Scientist: What kind of surface does this nanobody cover?

Colleague: A mostly helical, largely hydrophobic patch on an alphaproteobacterial protein containing the LigA subunit domain of the extradiol ring-cleavage dioxygenase LigAB. The structures are modelled, so read every binding effect as a prediction, not a measurement.

Scientist: Here is the target: MTQIATERALWDVTSGPDKIQQYMADPDAFLAPYGMSDEEKALMKEKNVKALADQGHSHMLLMLFFVAVSGGFSALPEYLGALNGPAQ

And the starting nanobody: QVQLQESGGGLVQAGGSLRLSCAASGRTSSIVITGWYRQAPGKERELVATIFINGLIEYADSVRGRFTIARDNAKNTVYLQMNSLNPEDTAVYYCNAWVFRGRTNSFDEYWGQGTQVTVSS

Here is the predicted structure of the unmutated complex.
Amino acid sequence: MTQIATERALWDVTSGPDKIQQYMADPDAFLAPYGMSDEEKALMKEKNVKALADQGHSHMLLMLFFVAVSGGFSALPEYLGALNGPAQ
Amino acid sequence: QVQLQESGGGLVQAGGSLRLSCAASGRTSSIVITGWYRQAPGKERELVATIFINGLIEYADSVRGRFTIARDNAKNTVYLQMNSLNPEDTAVYYCNAWVFRGRTNSFDEYWGQGTQVTVSS
């Protein structure tokens, strides 16, 4: 699979507690060096994993990102609801 | 399919240590989360520790500082090192794994059969 900027950012946010904290403190600064569209940046900041999945991004990376920025394993049911249910 | 087999349980005195192992077999490359749960008699099954495929780790507050989860990818095995055990840690410990199915965008959950840990005072 060709790696794209958004998936690099998704992985990098989850690469350690310091990266998670860095991202959550200032997501715009974290995402700035990646070649992401403004739409993809907005979707990440909104935690809109359904929309990112619909764009073809890795569902595994989206899960890892979502739980990392949403309080850990306890957020997994929320992720499953967001990804596998209706988008509204 | 994934099969999980726990081992390492037994009887130990308070203050002692045990190391549990959860060996995975089958389509193990799709495992994204492995965890340990425990269920004491008359209680609900509760989460003890989790380890994610990316290395993130989470512990229940009751075991933080005493238990350590680790993964050996070469052996497809996740360990739970349990130190400073007390009688309240007595339970059946279950290994659990979540497998991500990208084709259906869904998770399948698998459980081991459990291993008894008994901590005597």
């Amino acid at each position: 699979m060709t790696q794209i900027a958004t998936e690099r950012a998704l992985w990098d946010v989850t690469s350690g507690p310091d990266k998670i904290q860095q991202y959550m403190a200032d997501p715009d600064a974290f995402l700035a060096p990646y070649g992401m569209s403004d739409e993809e940046k907005a979707l990440m900041k909104e935690k809109n994993v359904k929309a990112l999945a619909d764009q073809g991004h890795s569902h595994m990376l989206l899960m890892l990102f979502f739980v990392a920025v949403s309080g850990g394993f306890s957020a997994l049911p929320e992720y499953l609801g967001a990804l596998n249910g209706p988008a509204q | 399919q994934v099969q999980l087999q726990e081992s390492g349980g037994g009887l130990v005195q308070a203050g002692g240590s045990l190391r549990l192992s959860c060996a995975a077999s089958g389509r193990t490359s799709s495992i994204v989360i492995t965890g340990w749960y425990r269920q004491a008699p008359g209680k609900e099954r509760e989460l003890v520790a989790t380890i994610f495929i990316n290395g993130l780790i989470e512990y229940a507050d009751s075991v933080r500082g005493r238990f350590t989860i680790a993964r050996d990818n070469a052996k497809n095995t996740v360990y739970l090192q349990m130190n400073s055990l007390n009688p309240e840690d007595t339970a059946v410990y279950y290994c659990n794994a979540w497998v991500f199915r990208g084709r259906t965008n869904s998770f399948d959950e698998y459980w081991g059969q459990g291993t008894q840990v008994t901590v005597s005072s």

Numbering is sequential along each chain, with no antibody scheme, and all mutations are in the binder. Does F52I+N54S+N105W weaken or strengthen its grip?

Colleague: It greatly weakens the predicted grip. In CDR2, F52 originally lies against target L64, V67 and F73, while N54 touches target W11 and L64 and hydrogen-bonds to T14. In CDR3, N105 hydrogen-bonds to target H59 and N84. The mutant cannot be placed reliably, and no single mutation can be blamed. The start remains the working design.

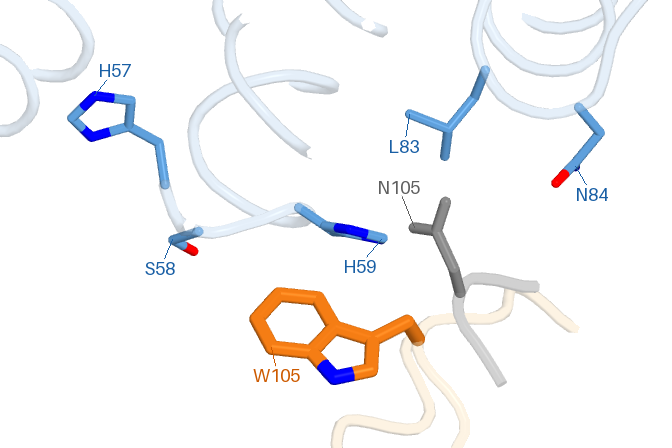
N105W beside target H59, L83 and N84, with the old side chain gray, the new one orange and target residues blue. Dashes in these pictures mark polar contacts in a single prediction; a bond that most other predictions lack is treated as absent in the text.

Scientist: How would you categorise L56M: affinity-enhancing, reducing or neutral?

Colleague: Enhancing, by prediction, so it enters the working design. This CDR2 residue trades contact with target I20 for contact with A68. Methionine's flexible, unbranched chain may settle more easily against that small nonpolar residue.

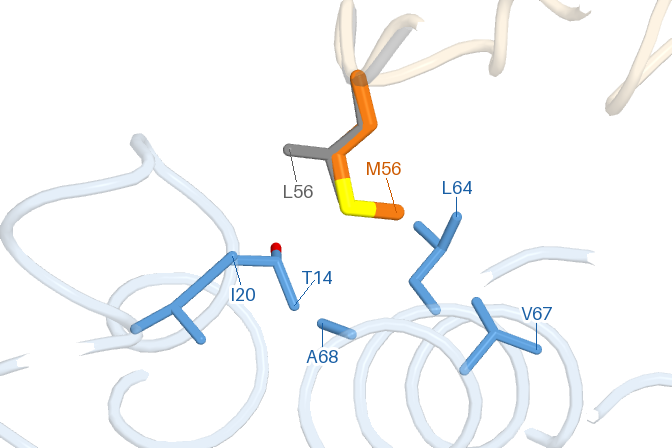
L56M near target I20, L64, V67 and A68.

Scientist: Would N105Y help or hurt the interaction?

Colleague: Hurt, the prediction says. In the working design, N105 rests against target H59. A bulky ring may fit poorly there, though its placement is uncertain. Asparagine stays.

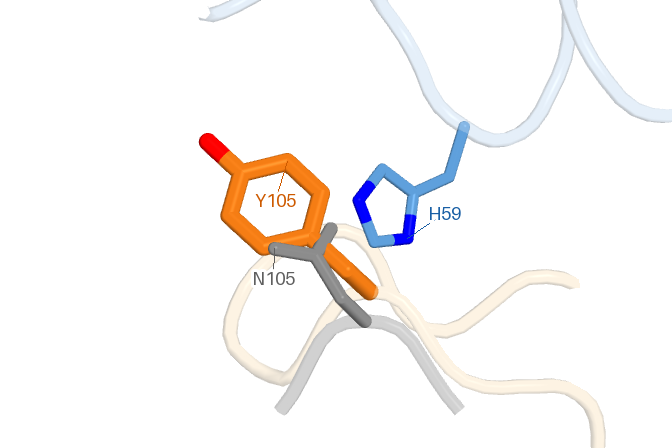
N105Y beside target H59.

Scientist: Does T50D loosen or tighten the hold?

Colleague: It is predicted to loosen it sharply, and is dropped. T50 in CDR2 sits against target F73. No dependable pose emerges with aspartate, but burying a charge against that nonpolar ring is probably costly.

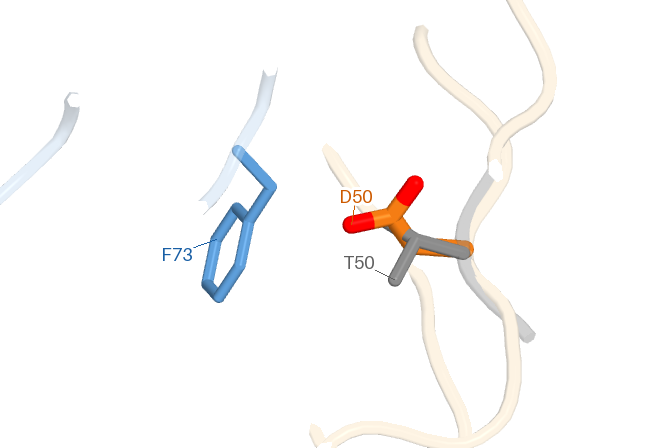
T50D beside target F73.

Scientist: Which category does F52I fall into?

Colleague: Affinity-reducing, as computed, so F52 stays. Its ring spans target L64, V67 and F73. The new contacts are unresolved, but a smaller, branched side chain presumably covers less of that patch.

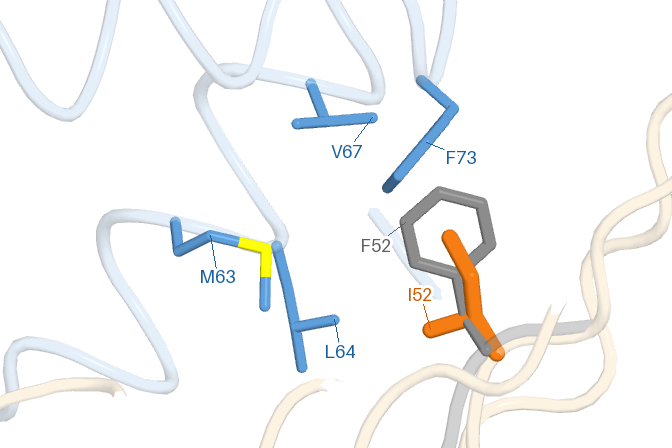
F52I among target M63, L64, V67 and F73.

Scientist: Would F52A+M56L+F100Y help or hurt?

Colleague: It hurts predicted binding, and the set is discarded. It removes the ring at binder position 52, reverses the methionine mutation, and adds a hydroxyl to CDR3's F100, which touches target H59 and M60. The first two are plausible culprits given the earlier designs, but the pose is uncertain and the effects are entangled.

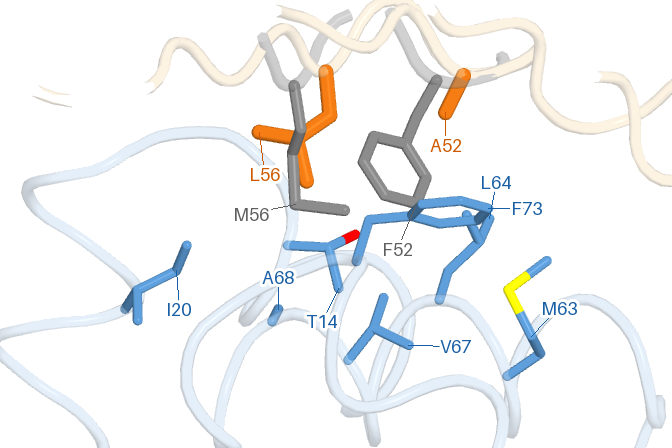
M56L and F52A near target I20, L64, V67, A68 and F73.

Scientist: Is the grip weaker or stronger with M56D?

Colleague: Weaker, by prediction, so M56 remains. Methionine lies against target A68, and a short, charged aspartate probably suits that nonpolar spot poorly. Where it would sit is unclear.

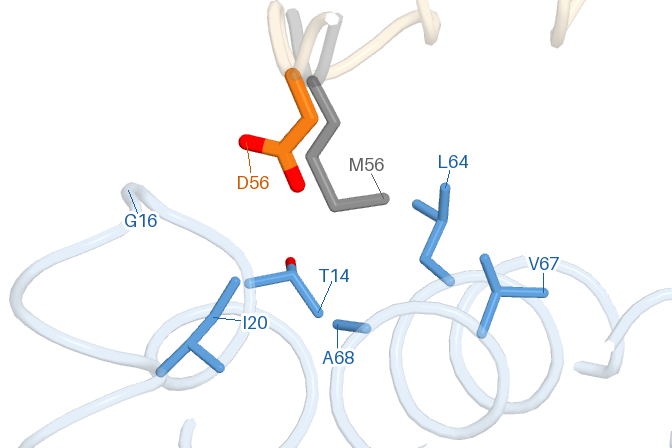
M56D near target I20, V67 and A68.

Scientist: Categorise I33R+F52L+F107Y for me.

Colleague: Strongly affinity-reducing in the model, and not kept. I33 in CDR1 touches target M63 and F73, and F107 in CDR3 touches target M63, Y79 and L80. Adding a charge and a hydroxyl there while removing the binder's F52 ring plausibly disrupts hydrophobic packing, but there is no trustworthy pose or way to divide the blame.

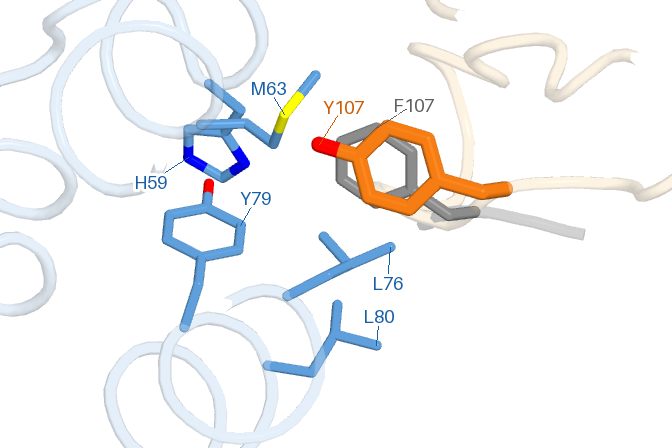
F107Y among target M63, L76, Y79 and L80.

Scientist: Does I53W help or hurt?

Colleague: It is expected to hurt binding badly, so isoleucine stays. I53 in CDR2 leans on target L64. Tryptophan may simply be too large, although the model cannot settle on its position.

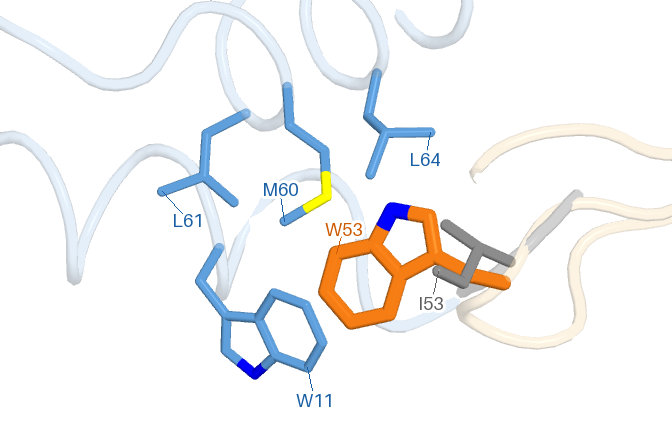
I53W near target W11, M60, L61 and L64.

Scientist: And does I53V weaken or strengthen the grip?

Colleague: Neither; the predicted grip is essentially unchanged. Valine still reaches target L64, suggesting that isoleucine's extra carbon adds little. The working design keeps I53.

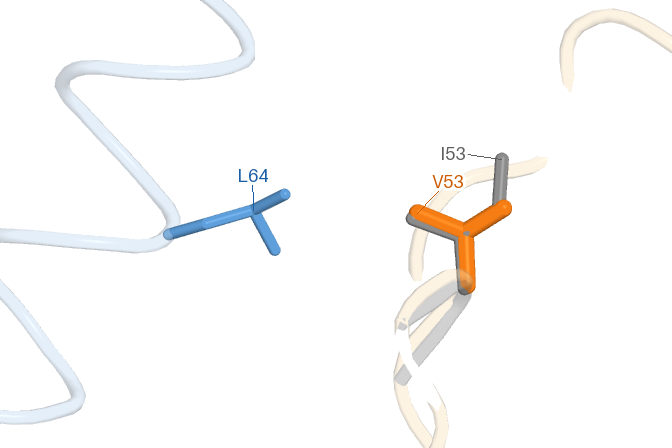
I53V beside target L64.

Scientist: How would you classify V32A+S106P+F107W?

Colleague: As affinity-enhancing in the prediction, and all three carry forward. In CDR1, A32 keeps valine's contact with target M60 but gives up M63. In CDR3, S106 has no steady partner, whereas proline meets target H59 and L83 and may stiffen the loop. W107 retains target M63, Y79 and L80, adds M60, and hydrogen-bonds to Y79, as its larger ring with an NH allows.

Elsewhere, binder I33 gains target L76 and binder F52 gains target M63, while binder N105 leaves target H59. Broader packing probably explains the gain, but no mutation earns the credit alone.

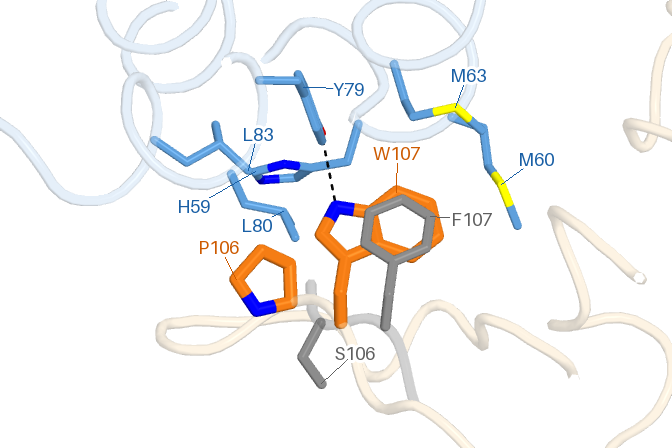
F107W and S106P among target H59, M60, M63, Y79, L80 and L83.

Scientist: Would F100Y by itself help or hurt?

Colleague: Help, according to the prediction, and it joins the working design. Tyrosine keeps target H59 and loses M60. Meanwhile, binder R103 gains hydrogen bonds to the backbone of target A53 and H57, and bonds through its own backbone to H59. The benefit may therefore be indirect, through a repositioned CDR3. A mutation from a losing combination can still be useful alone in another background.

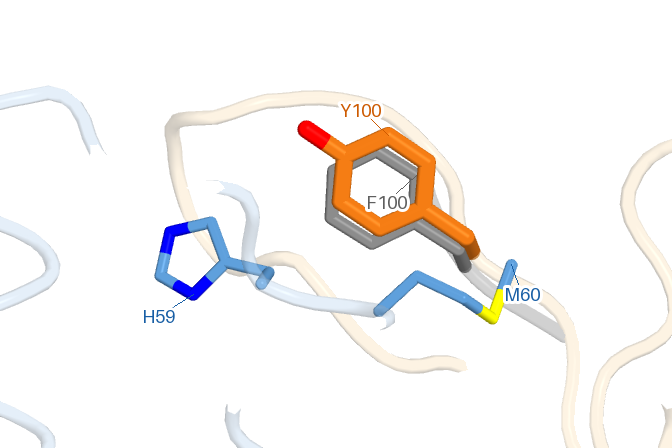
F100Y beside target H59 and M60.

Scientist: Does E58I strengthen or weaken the hold?

Colleague: It weakens the computed hold severely, so E58 stays. This CDR2 glutamate lies against target G72 and F73 and hydrogen-bonds to the F73 backbone. The mutant has no reliable pose, but isoleucine's side chain cannot make that bond, which likely matters.

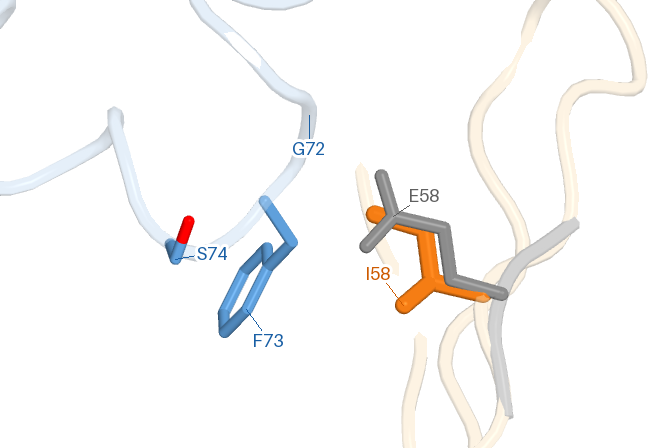
E58I, laid onto the earlier design's pose, beside target G72, F73 and S74.

Scientist: What category fits I53L+N54Y+P106Y?

Colleague: Strongly affinity-reducing, by prediction, and none is kept. Beforehand, I53 touches target M60 and L64, N54 touches target W11 and L64, and P106 touches target H59 and L83. The new rings might crowd the interface, but with the complex unresolved, the contacts cannot identify the cause.

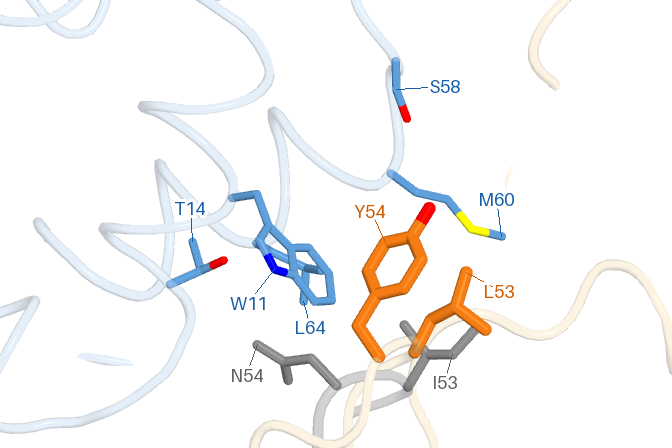
N54Y and I53L near target W11, T14, M60 and L64.

Scientist: Would A32S help or hurt?

Colleague: Hurt, and greatly, in the model. Alanine sits against target M60, which serine only grazes. Binder R103 loses its bonds to target H57 and H59, and binder W107 loses a contact with H59, although binder N54 regains its bond to target T14. A hydroxyl in this nonpolar spot may unsettle neighbouring CDR3. A32 stays.

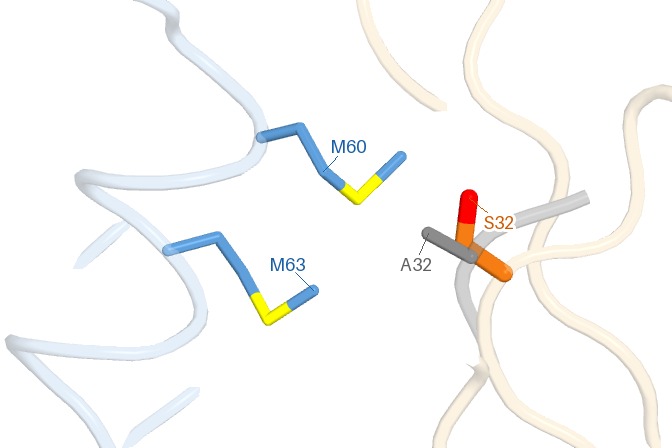
A32S beside target M60 and M63.

Scientist: In the present working design, does F52I weaken or strengthen the grip?

Colleague: It greatly weakens the predicted grip and is rejected again. Phenylalanine covers target M63, L64, V67 and F73; isoleucine merely brushes M63, L64 and V67. Binder R103 also loses its bonds to target A53, H57 and H59, suggesting that CDR2 packing helps seat CDR3.

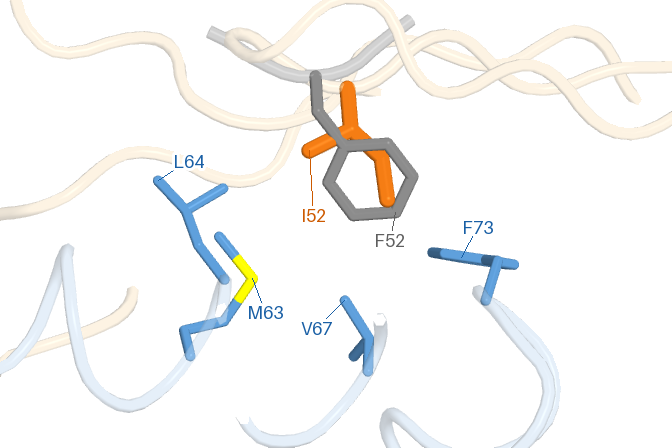
F52I among target M63, L64, V67 and F73.

Scientist: Which design comes out best overall?

Colleague: V32A+L56M+F100Y+S106P+F107W. It is predicted to bind far better than the start, with a confidently modelled interface. Its sequence is: QVQLQESGGGLVQAGGSLRLSCAASGRTSSIAITGWYRQAPGKERELVATIFINGMIEYADSVRGRFTIARDNAKNTVYLQMNSLNPEDTAVYYCNAWVYRGRTNPWDEYWGQGTQVTVSS

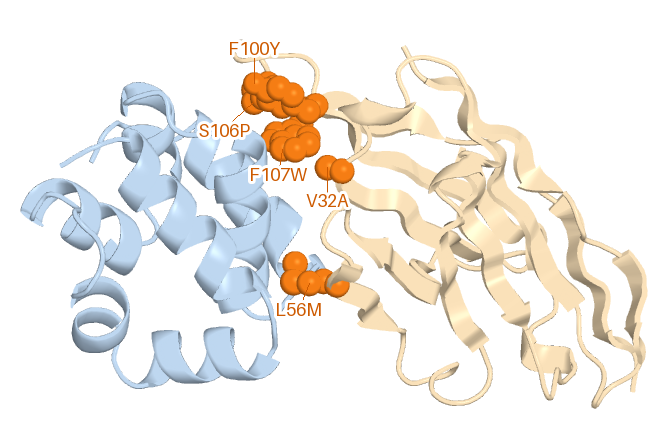
The whole final complex, with the target pale blue, the binder pale orange and side chains that differ from the start as orange spheres.

Scientist: So what does this target want from a binder?

Colleague: The predictions favor close nonpolar packing with particular hydrogen bonds around it. On the binder, that means aromatic F52 over target M63, L64, V67 and F73, a modest aliphatic residue such as isoleucine or valine at 53, and methionine at 56 against target A68. Binder I33, L47 and T50 surround target F73, while binder E58 bonds to its backbone. Position 32 does well with a small nonpolar side chain against target M60.

In CDR3, they favor Y100 beside target H59, with R103 bonding to the nearby target backbone. P106 and W107, supported only as a package with A32, cover the target surface around H59, Y79 and L83.

They disfavor aspartate at binder positions 50 and 56, serine at 32, tryptophan at 53, tyrosine at 105, isoleucine at 58, and removing the ring at 52. Extra bulk or hydrophobicity appears useful only where it fits.